The target is the mRNA interferase from Microcystis.

Target sequence: MRGDIYLADFNPSRGSEQAGIRPVIIVQHNNIDRFTSTVVVIPLTSNLRRAQIPGTMVIPAGQGGLNQESVALCYQIVVIDRQRLQRQLGTLSSSYLQQLEDVMRYTLDLT

Starting minibinder, 67 residues: SFDFGRTFDSDDEVRAKARELLRRGIAGSLAANLLANWLALQQERETGRPPLFTALPVFRIVREAQS

Modelled complex:
Amino acid sequence: MRGDIYLADFNPSRGSEQAGIRPVIIVQHNNIDRFTSTVVVIPLTSNLRRAQIPGTMVIPAGQGGLNQESVALCYQIVVIDRQRLQRQLGTLSSSYLQQLEDVMRYTLDLT
Amino acid sequence: SFDFGRTFDSDDEVRAKARELLRRGIAGSLAANLLANWLALQQERETGRPPLFTALPVFRIVREAQS
């Protein structure tokens, strides 16, 4: 479901930055969830230095069930198998989801 | 309806599918999601492993097809 935050298993990792279990935001359109074994997600990091990079968004601790202030890495949008999703942490509020969508449009250059 | 069972053999085929989706009036972000899922099915079929790949190039292909 779009806006839900899950823990996801990224093993084996994608390069040196992407190891282990990490939170992700579901950004796949809800109307295609039932047709695919995969899902489009945006990874989150607690490394706040990453917020200096364009195509990112800071999400405060407690939002969406996050324990820490985190950065959504929209430029690292990835497709993963649904089997990589573990437990749901929560769901972004509609206002944070709208802000994320604005950052995605900027980052992905789509109309 | 969309054909989710087909695999893509080349970038030209992916671009052609992007144009077809856009011609049908499908919004660019939805078209990119559909193409990303089709490429993931191809990766799984070819490797036998759960898909994991960056989606940014797929969004760029759709953006190019919109112009």
């Amino acid at each position: 479901m779009r806006g839900d935050i899950y823990l996801a298993d990224f093993n084996p990792s994608r390069g040196s930055e992407q190891a282990g279990i990490r939170p992700v935001i579901i950004v796949q359109h809800n109307n295609i969830d039932r047709f695919t074994s995969t899902v489009v997600v945006i990874p989150l990091t607690s490394n706040l230095r990453r917020a200096q990079i364009p195509g990112t968004m800071v999400i405060p601790a407690g939002q969406g069930g996050l324990n820490q202030e985190s950065v959504a890495l929209c430029y690292q949008i990835v497709v993963i198998d649904r089997q990589r999703l573990q437990r749901q942490l929560g769901t972004l509020s509609s206002s944070y989801l709208q802000q994320l969508e604005d950052v995605m449009r900027y980052t992905l250059d789509l109309t | 309806s969309f054909d989710f069972g087909r695999t893509f053999d080349s970038d030209d085929e992916v671009r052609a599918k992007a144009r077809e989706l856009l011609r049908r009036g499908i919004a660019g972000s939805l078209a990119a999601n559909l193409l990303a899922n089709w490429l993931a099915l191809q990766q799984e079929r070819e490797t036998g492993r759960p898909p994991l790949f960056t989606a940014l190039p797929v969004f760029r292909i759709v953006r190019e097809a919109q112009s």

All structures and binding outcomes here are in silico predictions, reflecting a model's assessment of the interface rather than measurement.

## Round 1: Asn37 and Arg63

The binder gets threonine in place of Asn37 and alanine in place of Arg63, a pair expected to enhance affinity greatly. Asn37, in the second helix, hydrogen bonds to the target's Gln28 and Thr38 and rests against its Thr36; threonine keeps only the Thr36 contact. In the third helix, alanine gives up arginine's salt bridge and hydrogen bond to target Asp109 and meets target Leu108 instead.

Elsewhere, binder Leu41 now reaches target Thr38, and binder Leu56 reaches target Tyr75. Smaller side chains may let the helices settle more snugly, though neither change can be credited alone. Both carry forward into the incumbent, the best design so far.

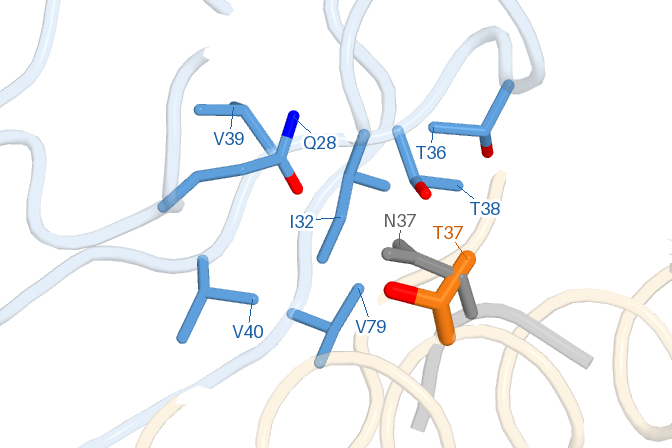
Threonine (orange) in place of binder Asn37 (gray), with target residues including Gln28, Thr36 and Thr38 in blue. Here and below, any dashes link polar atoms that lie close in one sampled model; the discussion ignores those that don't recur across predictions.

## Round 2: Leu52 and Arg60

With glycine in place of Leu52 and isoleucine in place of Arg60, the design is predicted to bind far more weakly, and no reliable complex emerges. In the incumbent, Leu52 sits on the binder's short strand against target Phe10 and Arg84, while Arg60 in the third helix touches target Thr111. Glycine removes a hydrophobic side chain and may loosen the strand, but isoleucine could share the blame.

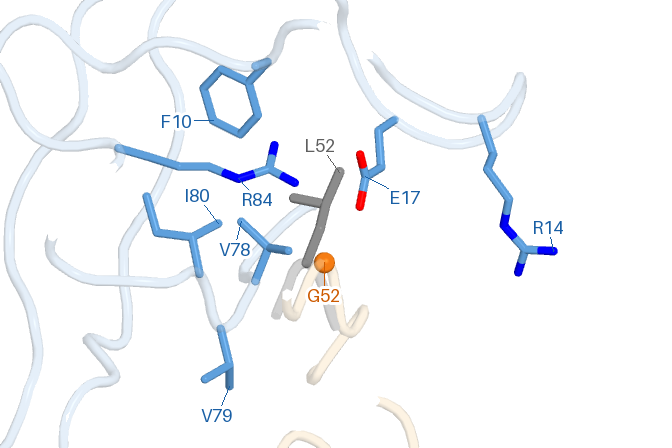
Glycine in place of binder Leu52, near target Phe10, Val79 and Arg84.

## Round 3: Leu41

Serine in place of Leu41 is strongly disfavored by the calculation. This leucine, in the binder's second helix, leans on target Thr38. Small, polar serine probably cannot cover the same surface, although the variant's placement is too uncertain to show what it does instead.

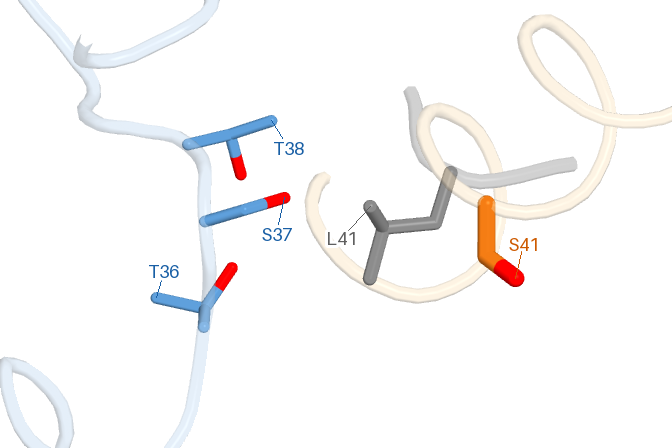
Serine in place of binder Leu41, beside target Thr36, Ser37 and Thr38.

## Round 4: Glu44 and Ala55

Leucine in place of Glu44, together with tyrosine in place of Ala55, is expected to reduce affinity sharply. Binder Glu44, in the second helix, lies near the similarly charged target Asp81, so a neutral residue might ease repulsion. Ala55, in the third helix, nestles against target Ile77, with a hydrogen bond joining their backbones. A tyrosine ring may be too large for that close approach, but there is no dependable pose, and the two effects cannot be separated.

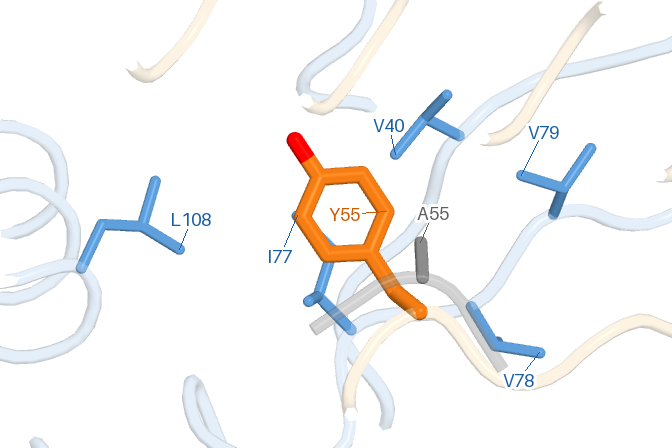
Tyrosine in place of binder Ala55, among target Val40, Ile77, Val78 and Leu108.

## Round 5: Ala55 and Arg60

The calculation heavily disfavors serine in place of Ala55 combined with leucine in place of Arg60, and finds no convincing binding mode. Serine adds little bulk, but its hydroxyl may be poorly suited to the nonpolar target Ile77. Alternatively, the binder may miss Arg60 and its contact with target Thr111.

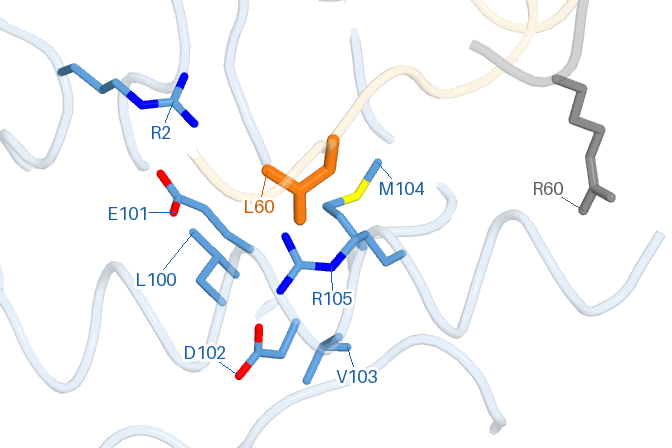
Leucine in place of binder Arg60, laid onto the incumbent's pose, with target Arg2, Met104 and Arg105.

## Round 6: Pro50 and Leu52

A variant with valine in place of Pro50 and glutamine in place of Leu52 is predicted to bind much more weakly. Pro50, in the loop before the binder's strand, touches target Asp81, and Leu52 lies against target Phe10 and Arg84. The variant cannot be placed with confidence. A more flexible loop, a polar amide beside the phenyl ring, or both could be responsible.

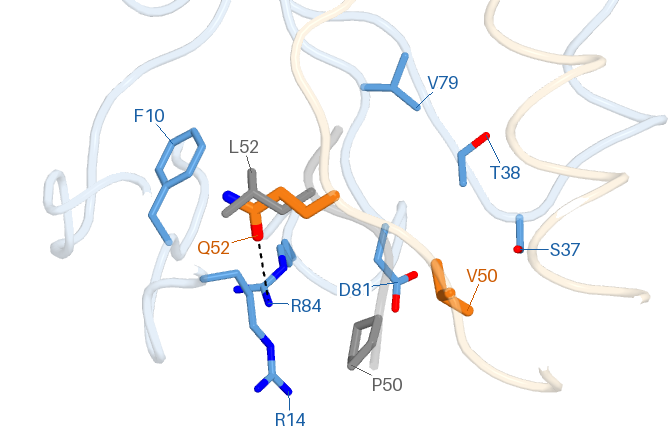
Valine in place of binder Pro50 and glutamine in place of Leu52, near target Phe10, Asp81 and Arg84.

## Round 7: Leu52

Tyrosine in place of Leu52, with no accompanying change, is expected to reduce affinity greatly. An aromatic ring might seem a natural partner for target Phe10, yet the model finds no trustworthy arrangement. The space that leucine occupies by target Phe10 and Arg84 may not accept a longer, stiffer side chain with a polar tip.

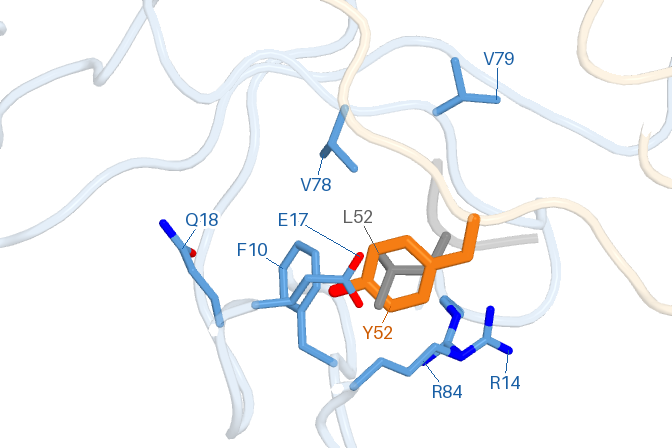
Tyrosine in place of binder Leu52, with target Phe10, Gln18 and Arg84.

## Round 8: Leu52 again

Isoleucine in place of Leu52 is strongly disfavored by the calculation. The new side chain still meets target Phe10 and Arg84, and even adds Ile80. However, three other binder residues lose their partners: Phe4 leaves target Phe35, Ala40 leaves target Val79, and Leu41 leaves target Thr38. Isoleucine branches closer to the backbone than leucine, which may shift how the whole binder sits. Shape appears to matter here even when size and hydrophobicity are preserved.

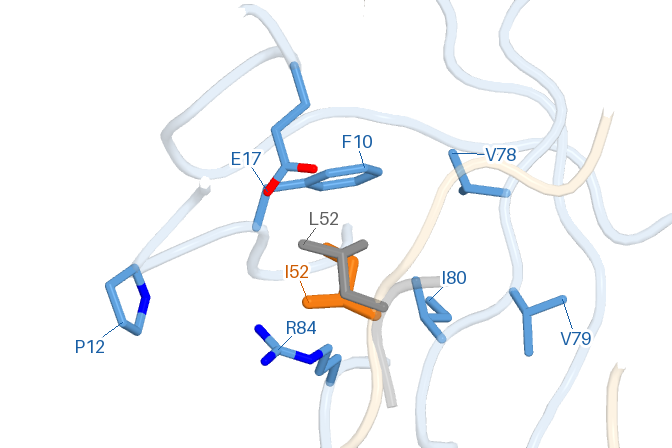
Isoleucine in place of binder Leu52, with target Phe10, Ile80 and Arg84.

## Round 9: Ala55

With arginine in place of Ala55, the design is predicted to bind far more weakly and has no well-defined pose. This round isolates the position where the binder's backbone pairs with that of target Ile77. A long, charged side chain probably fits badly into a close, nonpolar site that accommodates alanine's methyl group.

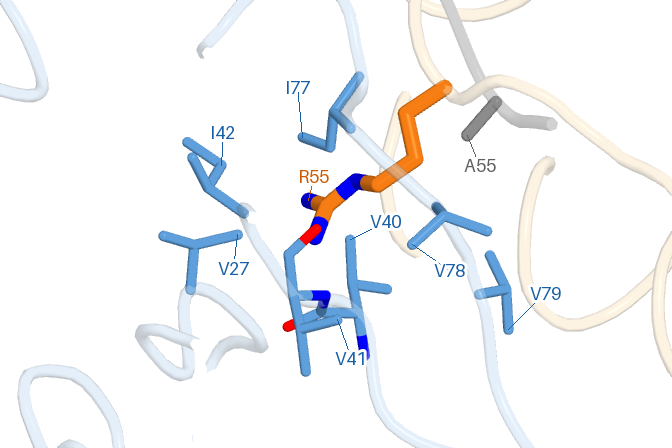
Arginine in place of binder Ala55, laid onto the incumbent's pose, among target Val40, Ile42 and Ile77.

## Round 10: Leu30

Histidine in place of Leu30 is expected to reduce affinity by a wide margin. From the binder's second helix, leucine contacts target His29 and Ile32. A flat, more polar imidazole may be a poor substitute against the isoleucine, though the modelled complex is too uncertain to confirm this.

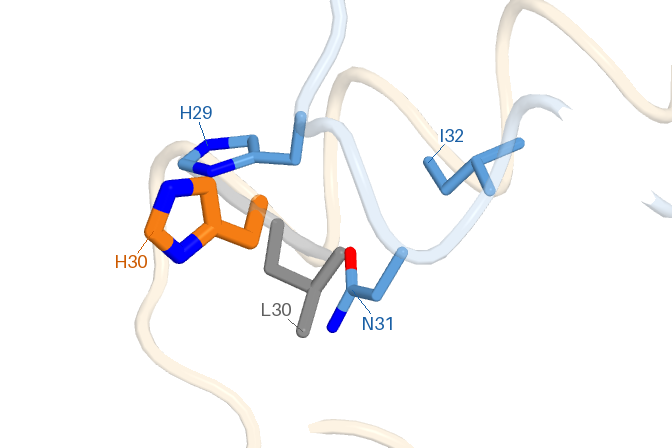
Histidine in place of binder Leu30, overlaid on the incumbent's pose, beside target His29, Asn31 and Ile32.

## Round 11: Phe53

The calculation strongly disfavors leucine in place of Phe53. This residue of the binder's strand lies against target Val79, and their backbones share a hydrogen bond. Leucine could make that bond in principle, so the lack of a credible pose suggests that the ring itself matters, perhaps by covering the valine or bracing the strand.

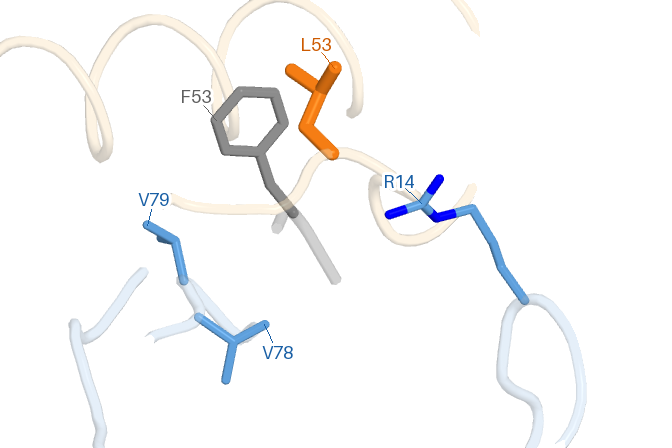
Leucine in place of binder Phe53, overlaid on the incumbent's pose, with target Arg14, Val78 and Val79.

## Round 12: Pro51

Aspartate in place of Pro51 gives a design predicted to bind much more weakly. The binder's loop proline fits against target Thr38 and Asp81, while its backbone hydrogen bonds to target Asp81 and Arg84. The variant adopts a different pose, in which aspartate only grazes target Asn31. Losing proline's rigidity and bringing a negative charge toward Asp81 could both unsettle the original arrangement.

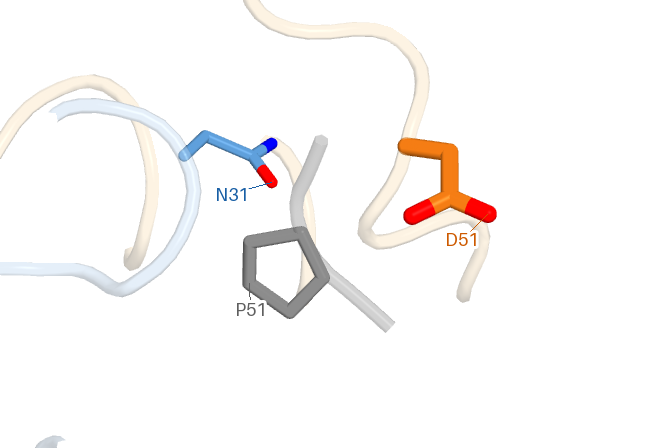
Aspartate in place of binder Pro51, with the incumbent laid onto the new pose, near target Asn31.

## Round 13: Ala40

Isoleucine in place of Ala40 is expected to reduce affinity steeply. Alanine, in the binder's second helix, already reaches target Val79 with just a methyl group. Extra hydrophobic bulk helps only where there is room, and here it may push the partners apart. No reliable pose is available to check that reading.

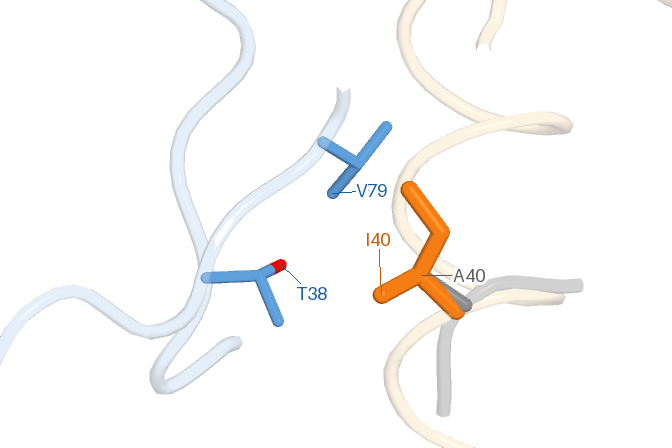
Isoleucine in place of binder Ala40, laid onto the incumbent's pose, beside target Thr38 and Val79.

## Round 14: Ser1

Aspartate in place of Ser1 is heavily disfavored by the calculation, leaving the binder's position unresolved. In the incumbent, this N-terminal serine touches target Phe35. A carboxylate is an unlikely partner for a phenyl ring, but that contact does not readily explain so large an effect.

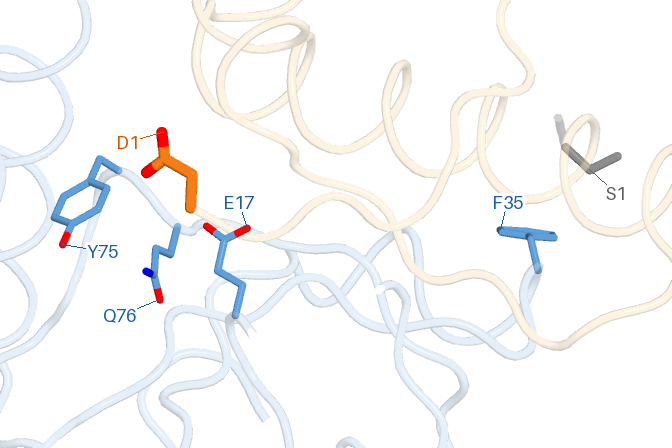
Aspartate in place of binder Ser1, overlaid on the incumbent's pose, with target Glu17, Phe35 and Tyr75.

## Round 15: Pro51 and Leu52

With valine in place of Pro51 and aspartate in place of Leu52, the design is predicted to bind far more weakly. The original binder pair covers target Phe10, Thr38, Asp81 and Arg84, whereas the variant has no clear resting place. Valine may relax the loop, and any attraction between aspartate and Arg84 seems insufficient to offset what the two changes remove.

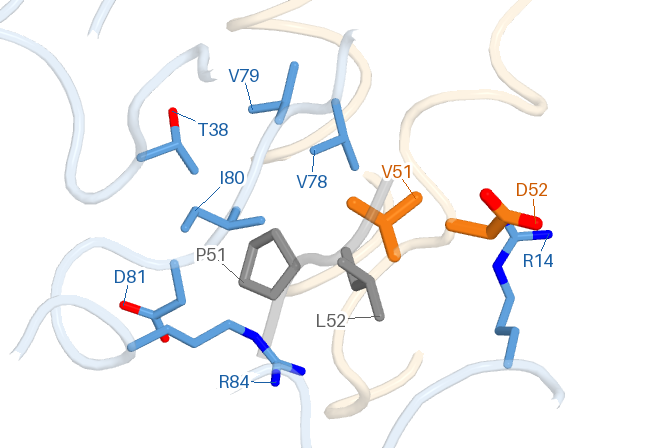
Valine in place of binder Pro51 and aspartate in place of Leu52, laid onto the incumbent's pose, near target Thr38, Asp81 and Arg84.

## Round 16: Ala36 and Ala63

Tyrosine in place of Ala36, plus the original arginine in place of Ala63, is expected to reduce affinity greatly. Ala36, in the binder's second helix, only brushes target Val79. Tyrosine contacts target His29, Asn31 and Ile32 and hydrogen bonds to Asn31, but it does so in a different pose. Arginine finds no consistent partner, where alanine had target Leu108. The ring may force the rearrangement, though it is not tested alone.

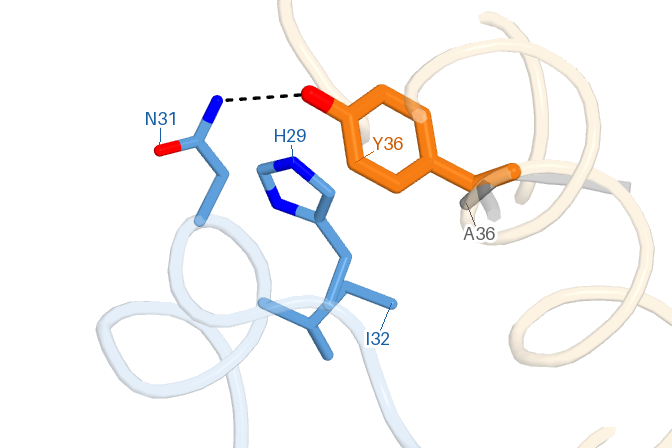
Tyrosine in place of binder Ala36, with the incumbent laid onto the new pose, beside target His29, Asn31 and Ile32.

## Round 17: Leu30 and Phe59

Phenylalanine in place of Leu30 with asparagine in place of Phe59 is strongly disfavored by the calculation, which yields no convincing complex. Phe59, in the binder's third helix, covers target Ile77 and Leu108, a greasy patch that a small amide would probably serve poorly. The new ring at position 30 might also crowd leucine's partners, target His29 and Ile32.

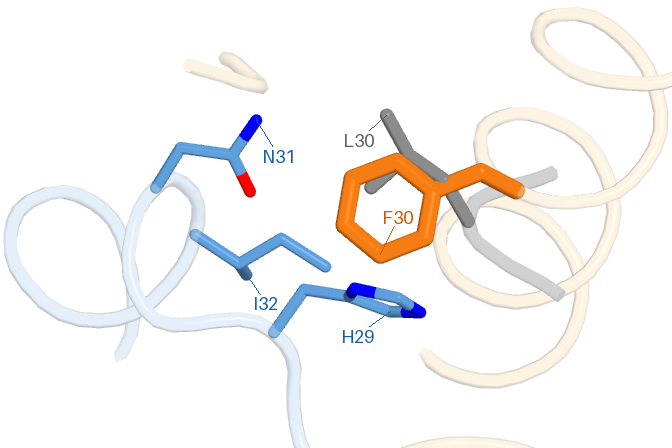
Phenylalanine in place of binder Leu30, overlaid on the incumbent's pose, with target His29, Asn31 and Ile32.

## Round 18: Pro51 and Ala55

A design carrying aspartate in place of Pro51 and leucine in place of Ala55 is predicted to bind much more weakly, with no settled pose. Both binder positions make backbone hydrogen bonds, Pro51 to target Asp81 and Arg84, and Ala55 to target Ile77. The aspartate is already disfavored alone, so this round says little about leucine, which may add crowding.

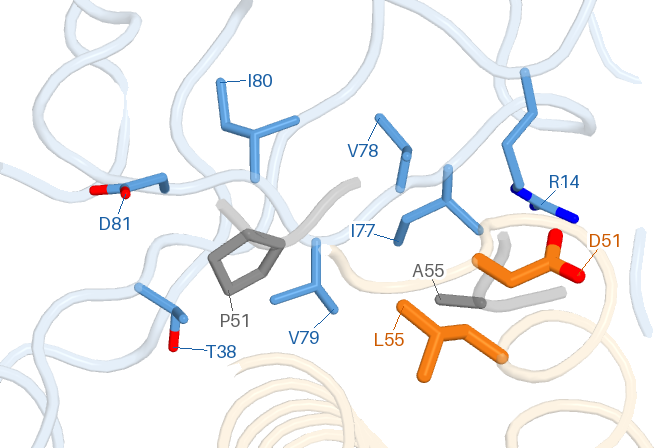
Aspartate in place of binder Pro51 and leucine in place of Ala55, laid onto the incumbent's pose, near target Thr38, Ile77 and Asp81.

## Round 19: Asn33

Glutamine in place of Asn33 is strongly favored by the calculation. Asparagine, in the binder's second helix, hydrogen bonds to the backbone of target His29 and touches His29 and Ile32. Glutamine keeps the His29 interactions, adds a hydrogen bond to the backbone of target Val27, and trades Ile32 for target Gln28 and Val40. Binder Ser29 also gains packing against His29. One extra methylene apparently lets the same amide reach more partners, and this variant becomes the incumbent.

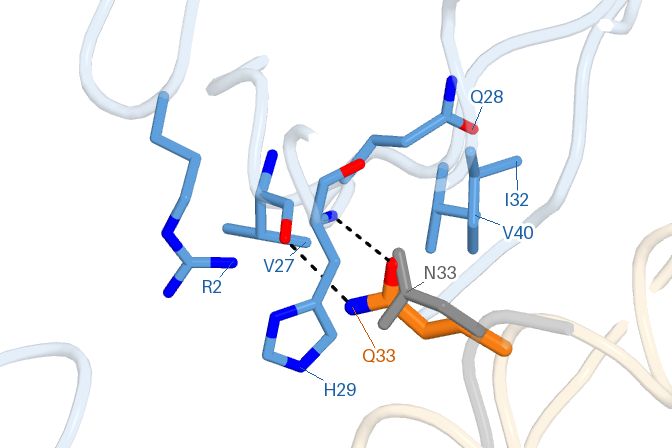
Glutamine in place of binder Asn33, with target Val27, Gln28, His29 and Val40.

## What this target wants

The best design overall has glutamine in place of Asn33, threonine in place of Asn37 and alanine in place of Arg63. It is predicted to bind far more tightly than the start, through a confidently modelled interface.

Final sequence: SFDFGRTFDSDDEVRAKARELLRRGIAGSLAAQLLATWLALQQERETGRPPLFTALPVFRIVAEAQS

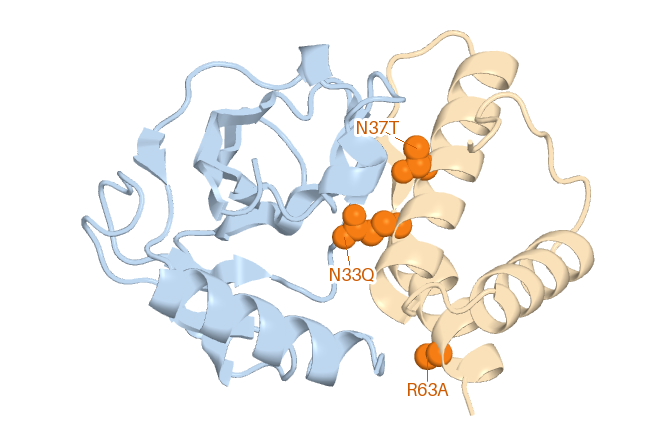
The whole final complex, with the target pale blue, the binder pale orange and the side chains that differ from the start as orange spheres.

The predictions favor a binder whose backbone pairs with the target's at Ile77, Val79 and Asp81. Along that stretch, they prefer a rigid proline at binder position 51, leucine specifically at 52, an aromatic ring at 53 and a small alanine at 55.

In the binder's second helix, they favor glutamine at 33 to reach the target's backbone at Val27 and His29, leucines at 30 and 41, and a compact alanine at 40. Binder Thr37 and Ala63 are supported only as a pair. Binder Phe59 appears to suit the target's hydrophobic Ile77, Leu108 and Leu110, though it is never changed alone.

The changes to avoid, according to the predictions, are added bulk at binder positions 40 and probably 55, charge at 1, 51 or 55, and polar replacements for the leucines at 30, 41 and 52. New local contacts also deserve caution when they come with a shifted pose or lost packing elsewhere.